# Fitting a minibinder to an exposed strand

The binder covers an exposed β-strand on its target, along with parts of a neighboring strand and helix. This surface mixes aromatic side chains with charged and polar ones. The target is a putative restriction endonuclease domain-containing protein from Oscillatoriophycideae.

Target sequence: MIGTTESVSLDRYRQTEQVCESRHEYHDGEVWEMPGASLNHNTIVVNLIARLKSCQTPPPLRLFSSDMRLWIPDYRRGLYPDIMVVLGDVLLNGDRDDEILNPSLIIEVLSPSTATFDRGDKFLFYRSIPQFQDYLLISQSDYRLEHYHRTSASQWLFEDYLSRNCEILLPSLGITLNGEDIYADVQIST

Starting binder, 64 residues: MAVFKSLEEAIEDLRRHPSPDPQFILKVGDLYVPVYGASYDPEEFKRLKGLINSPEAVRRLARR

Co-folded model of the target and the binder:
């Protein structure tokens, strides 16, 4: 049920999502099918997971891939970011085991068709999460990375990087990511 | 356009220009640029970076 004018209840969405072969986002009554991932998308995600999983700093990091649903109460959105990181205890939505509430870092791997939404409405929704401190957007079609860091409840520091020869400090985690590692084995045509 | 050498100065500058909308600070090299009035406009971010990278902007930004 995609793009209908009829509202889908949360209960119906959750029931359907439990048995579907593909993931769907929930958008305050609308259900949107997620596109498949490209080779570059998957390669970047694997590189990031490997790098983040190798980090052993207090507090322990909890890392989630796009199979974990993020619930955003303020906007009634159920989303599947490519990567989420929680610092410390994972907060679940009520008694559920399949919806988390409290990422500190979200990473999205962009495609040309999704980039406007990831920079626009998704970022708006994510900013309502109190623990959300860092947002990293990674292009799969050129060597471009964008980083937003929350400096206060309503203020954000933005930096972009136009080369794989970069180091990106993620202040929420106290770690630095290396662009060469992120783009390892990624083939980008110029 | 105001430009600062520290993030803390740019944060404080934005506090003196309150907004109901999210506010942004653009980092360009070691410089910090508060963004006024166009808080989520990629063309404004691009324009500000162009200004900071010009020779005239460098001379103006060389303040204490």
């Amino acid at each position: 049920m995609i793009g209908t004018t009829e509202s889908v209840s949360l209960d119906r969405y959750r029931q359907t999502e439990q048995v579907c072969e593909s993931r769907h986002e929930y958008h305050d009554g609308e259900v949107w099918e997620m596109p498949g991932a490209s080779l570059n998308h998957n390669t970047i995600v694997v590189n990031l997971i490997a790098r983040l999983k190798s980090c052993q700093t207090p507090p322990p990091l909890r890392l989630f891939s796009s199979d974990m649903r993020l619930w955003i109460p303020d906007y009634r959105r159920g989303l599947y970011p490519d990567i989420m990181v929680v610092l410390g205890d994972v907060l679940l939505n009520g008694d559920r085991d399949d919806e988390i509430l409290n990422p500190s870092l979200i990473i999205e791997v962009l495609s040309p068709s999704t980039a406007t939404f990831d920079r626009g409405d998704k970022f708006l929704f994510y900013r309502s999460i109190p623990q959300f401190q860092d947002y990293l957007l990674i292009s799969q079609s050129d060597y471009r990375l964008e980083h937003y860091h929350r400096t206060s409840a309503s203020q954000w520091l933005f930096e972009d990087y136009l080369s794989r020869n970069c180091e990106i400090l993620l202040p929420s985690l106290g770690i630095t990511l290396n662009g060469e590692d992120i783009y390892a084995d990624v083939q980008i045509s110029t | 356009m105001a430009v600062f050498k520290s993030l803390e100065e740019a944060i404080e500058d934005l506090r003196r220009h309150p907004s109901p909308d999210p506010q942004f600070i653009l980092k360009v090299g070691d410089l910090y640029v508060p963004v006024y009035g166009a808080s989520y406009d990629p063309e404004e971010f691009k324009r500000l970076k162009g200004l900071i990278n010009s020779p005239e902007a460098v001379r103006r930004l060389a303040r204490r």

All structures and outcomes here are predictions from a computed model of the interface, not measurements. In each round, a script makes swaps in the baseline, the best design so far. Swaps carry forward only when the round is predicted to help.

## 1. P22I/K46L

Binder P22, in a loop, only grazes target R127 and S154, while K46, in the second helix, has no stable partner. What happens when they become isoleucine and leucine?

The pair is expected to enhance affinity and joins the baseline. I22 rests against target F123, R127 and W156, L46 meets target R119, and binder K49 gains contact with target F158. Added nonpolar packing probably explains the gain, though neither swap is tested alone.

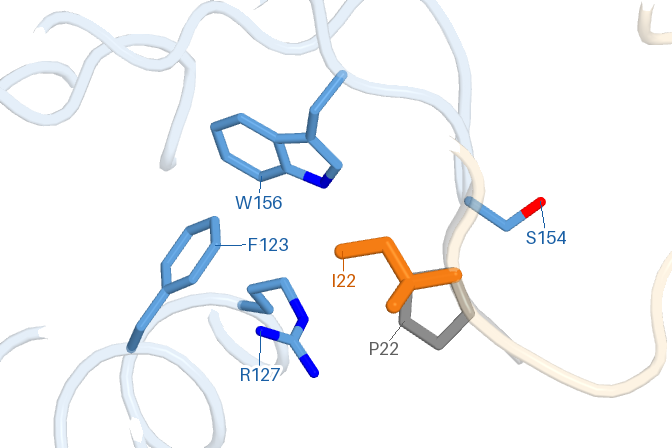
P22I, with the old side chain in gray, the new one in orange and target F123, R127, S154 and W156 in blue. These views use one predicted model apiece and draw its polar contacts as dashes; the text follows the consensus of the predictions, so the two can differ.

## 2. G37S/A57E

Neither binder G37, in a loop, nor A57, in the third helix, touches the target consistently. Do serine and glutamate make a difference?

The predicted effect is positive, and both swaps carry forward. The new residues also lack lasting target contacts, so the contacts do not explain the gain.

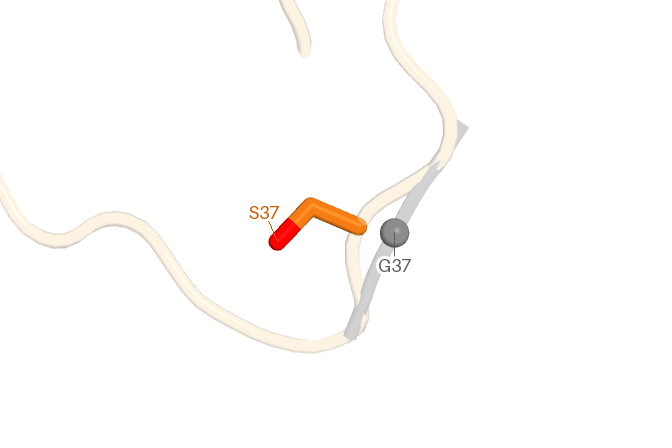
G37S, with no target residue close enough to be drawn.

## 3. L26Y/Y32F

In the binder's strands, L26 lies against target F158 and Y32 against target L157. What comes of adding a ring at 26 and removing a hydroxyl at 32?

Together these swaps are expected to help, and they enter the baseline. Both positions keep their partners. Elsewhere, binder Q23 gains packing and a hydrogen bond with target Q155, and binder F45 reaches target Y148. The interface may settle into a closer fit overall.

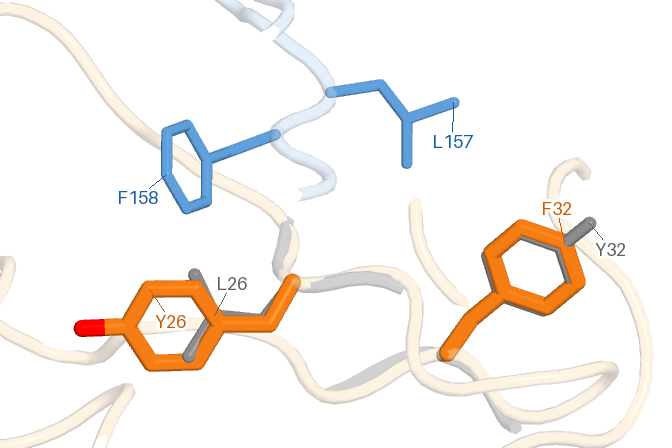
L26Y/Y32F beside target L157 and F158.

## 4. F24M/N53L

Binder F24, in the first strand, nestles among target F123, Y148 and W156, while loop residue N53 brushes target D160 and L162. How do methionine and leucine fare?

They are expected to reduce affinity sharply, so the baseline stands. The variant has no reliable modeled placement. One possibility is that flexible methionine cannot replace a flat ring among three aromatic neighbors.

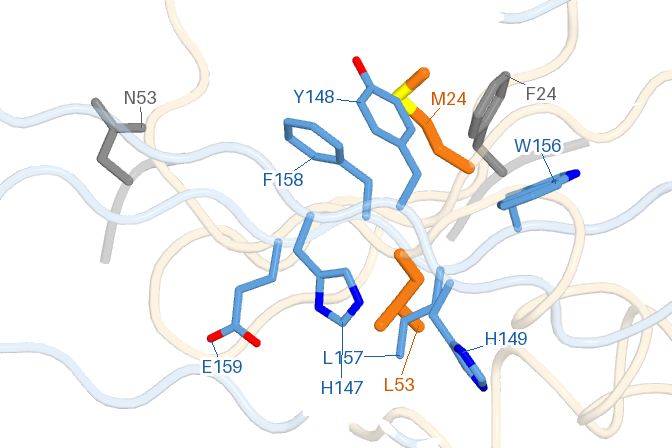
F24M/N53L laid onto the baseline's pose, near target residues including Y148, W156 and F158.

## 5. Q23A/F45W

Binder Q23, in the first strand, hydrogen-bonds to target Q155, and F45, in the second helix, touches target Y148 and F158. What if the first shrinks and the second grows?

The predicted effect is strongly negative, and both swaps are dropped. A23 keeps the backbone bonds to target S154 and W156 but loses Q155, while W45 finds no stable contact. Alanine presumably lacks the reach, and tryptophan may be too bulky.

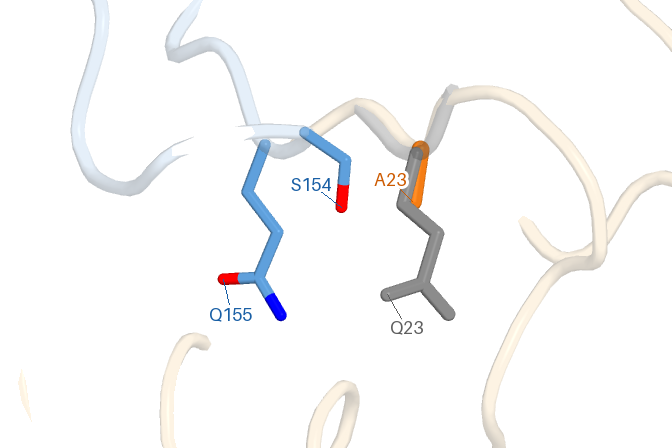
Q23A beside target S154 and Q155.

## 6. L14S/K49W

Binder L14, in the first helix, leans on target Q155. Binder K49, in the second, touches target F158 and forms a salt bridge with D160. What do serine and tryptophan bring?

This pair is expected to hurt considerably and is set aside. S14 scarcely reaches target Q155. W49 retains both partners, but a hydrogen bond replaces the salt bridge. Lost packing and lost charge pairing could both contribute.

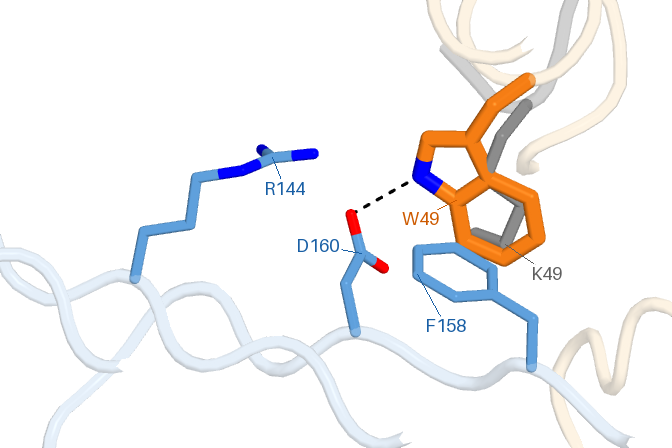
K49W near target R144, F158 and D160.

## 7. Q23N/Y40E

The side chain of binder Q23 engages target Q155, while loop residue Y40 touches target F123 and hydrogen-bonds to the backbone of R119. How do asparagine and glutamate compare?

They are expected to reduce affinity greatly, leaving the baseline unchanged. N23 keeps only its backbone bonds, and E40 has no consistent partner. The shorter amide apparently falls short of target Q155, and a carboxylate can replace neither tyrosine's ring nor its hydrogen-bond donor.

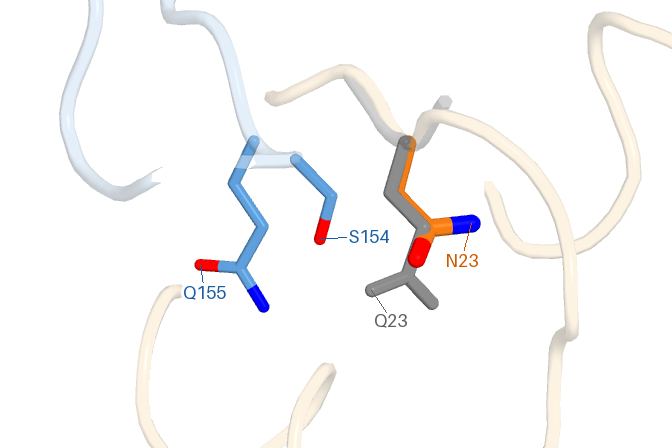
Q23N beside target S154 and Q155.

## 8. Y40W/L46Q

Binder Y40 contacts target R119 and F123, and L46 now lies against target R119, E146 and F158. What follows from a larger ring at 40 and an amide at 46?

The predicted effect is large and negative, so neither stays. W40 preserves the bond to the target R119 backbone but trades F123 for Y148. Q46 merely skims target R119 and E146. Binder Y26 and K49 gain polar contacts, which apparently cannot offset the disturbed packing.

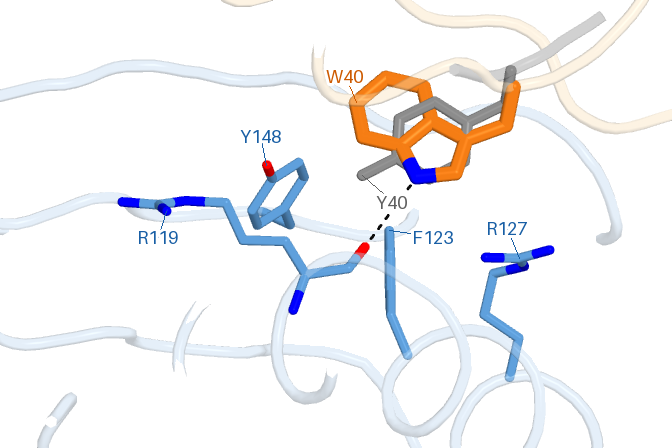
Y40W among target R119, F123, R127 and Y148.

## 9. F45I/K49Q

Binder F45 covers target Y148 and F158, while K49 touches target F158 and pairs with D160. How does the interface respond to isoleucine and glutamine?

The swaps are expected to hurt badly and are discarded. I45 hardly reaches target Y148, and Q49 keeps target F158 but loses D160. The second helix probably depends on ring packing, the salt bridge or both.

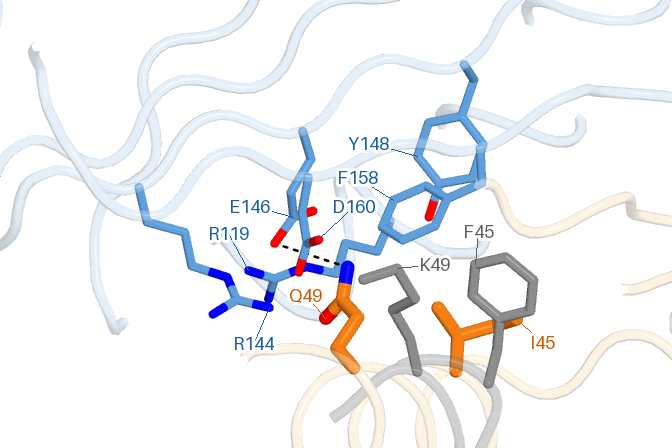
F45I/K49Q near target residues including Y148, F158 and D160.

## 10. K27M/L46K

Binder K27, in the first strand, touches target L157, shares a backbone bond with F158 and forms a salt bridge with E159. Binder L46 meets target R119, E146 and F158. What if 27 loses its charge and 46 returns to lysine?

The combination is expected to reduce affinity steeply and is not kept. Its position on the target is too uncertain to assign contacts. Methionine cannot form the salt bridge, and lysine near target R119 may be repelled.

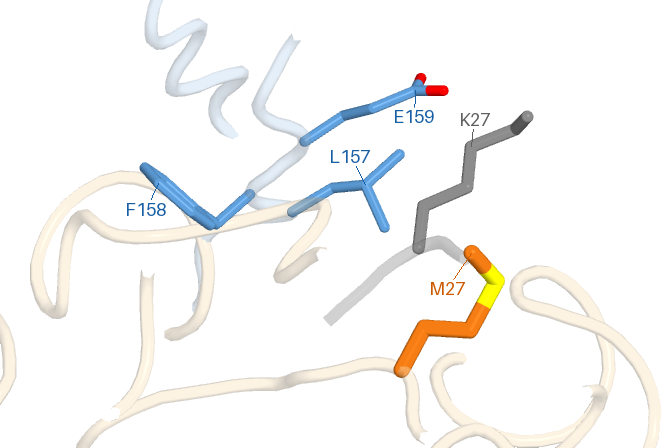
K27M laid onto the baseline's pose, beside target L157, F158 and E159.

## 11. Y26Q/Y40R

Binder Y26 rests on target F158, and Y40 engages target R119 and F123. What happens when glutamine and arginine replace these rings?

The predicted effect is heavily negative, so both tyrosines remain. Q26 makes only glancing contact with target F158, and R40 holds no stable contact. Flexible polar chains seem poorly matched to these aromatic surfaces.

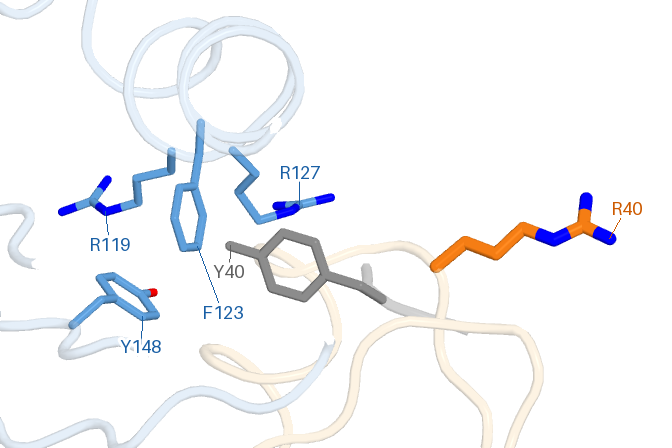
Y40R near target R119, F123, R127 and Y148.

## 12. F45A/K49Q

Binder F45 sits against target Y148 and F158, and K49 against target F158 and D160. How does glutamine at 49 fare alongside alanine at 45?

This pairing is expected to hurt severely, and the baseline holds. Neither new residue keeps a lasting contact, and binder Y40 loses target F123. Removing both ring and charge may loosen the second helix's hold and shift the adjacent loop.

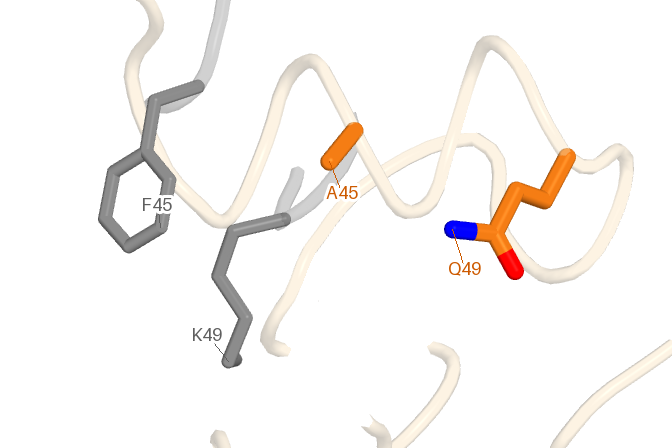
F45A/K49Q, with the old binder laid onto the new pose and no target residue close enough to be drawn.

## 13. F24R/Y40K

Binder F24 contacts target F123, Y148 and W156, and Y40 contacts target F123 and R119. What do two positive charges do here?

They are expected to reduce affinity drastically and are rejected. No dependable arrangement of the complex emerges, as in round 4, which also replaces F24. Burying charge in place of these rings is probably costly.

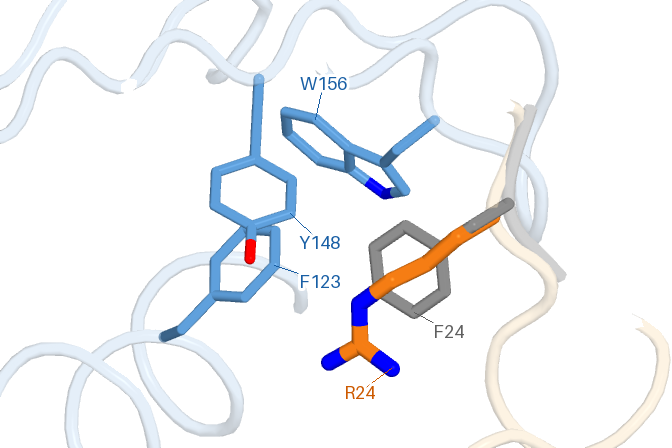
F24R with target F123, Y148 and W156.

## 14. I22S/P42Q

In the baseline, binder I22 touches target R127 and W156, and P42, in the second helix, touches target R119. How do polar replacements perform?

The predicted effect is strongly negative, and neither is retained. S22 hydrogen-bonds to target R127 but loses W156, while Q42 only brushes target T116, R119 and G120. The new bond seemingly fails to repay the lost packing.

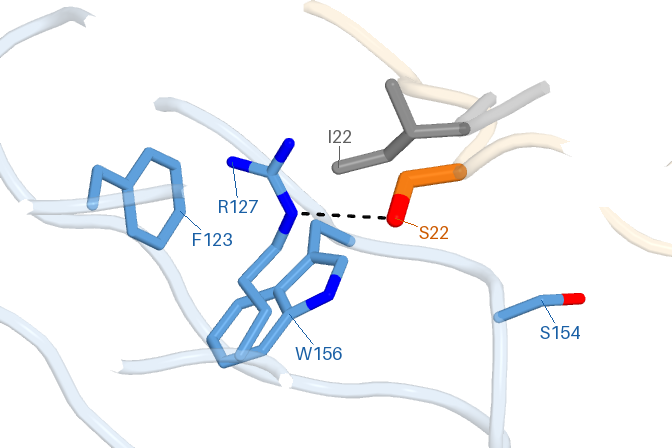
I22S near target F123, R127, S154 and W156.

## 15. I22V/L46A

Binder I22 contacts target R127 and W156, and L46 contacts target R119, E146 and F158. What if both stay nonpolar but shrink?

The pair is expected to hurt substantially and is dropped. V22 keeps both partners, whereas A46 loses all three. That suggests side-chain reach matters at 46, although the swaps are not tested separately.

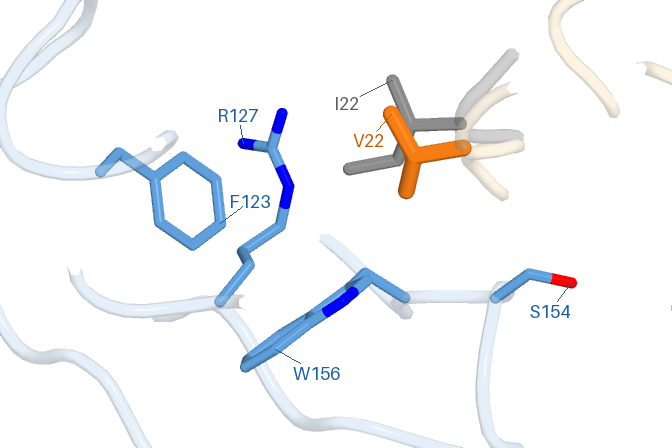
I22V near target F123, R127, S154 and W156.

## What this target wants from a binder

The best design is the baseline from round 3, carrying P22I/L26Y/Y32F/G37S/K46L/A57E. It is predicted to bind far better than the start, and its interface is modeled with confidence.

Final sequence: MAVFKSLEEAIEDLRRHPSPDIQFIYKVGDLFVPVYSASYDPEEFLRLKGLINSPEEVRRLARR

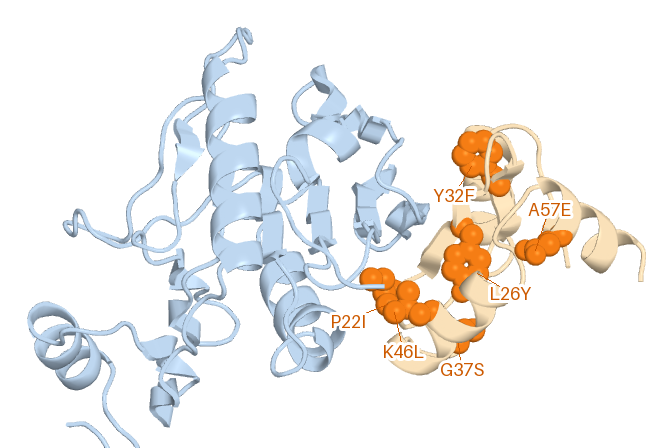
The final complex, with the target in pale blue, the binder in pale orange and side chains that differ from the start as orange spheres.

Because every round changes two residues, preferences at single positions are inferences. The predictions favor a binder strand whose backbone at 23, 25 and 27 pairs with target S154, W156 and F158. Along it, they favor glutamine at 23 reaching target Q155, phenylalanine at 24 in the aromatic cluster, tyrosine at 26 on target F158 and lysine at 27 beside target E159.

Around that strand, the favored binder has sizable aliphatic side chains at 14, 22 and 46, tyrosine at 40, proline at 42, phenylalanine at 45 and a lysine at 49 paired with target D160. The predictions argue against shrinking these packing residues or making them polar, enlarging the rings at 40 and 45 to tryptophan, and removing the charge from either salt-bridging lysine.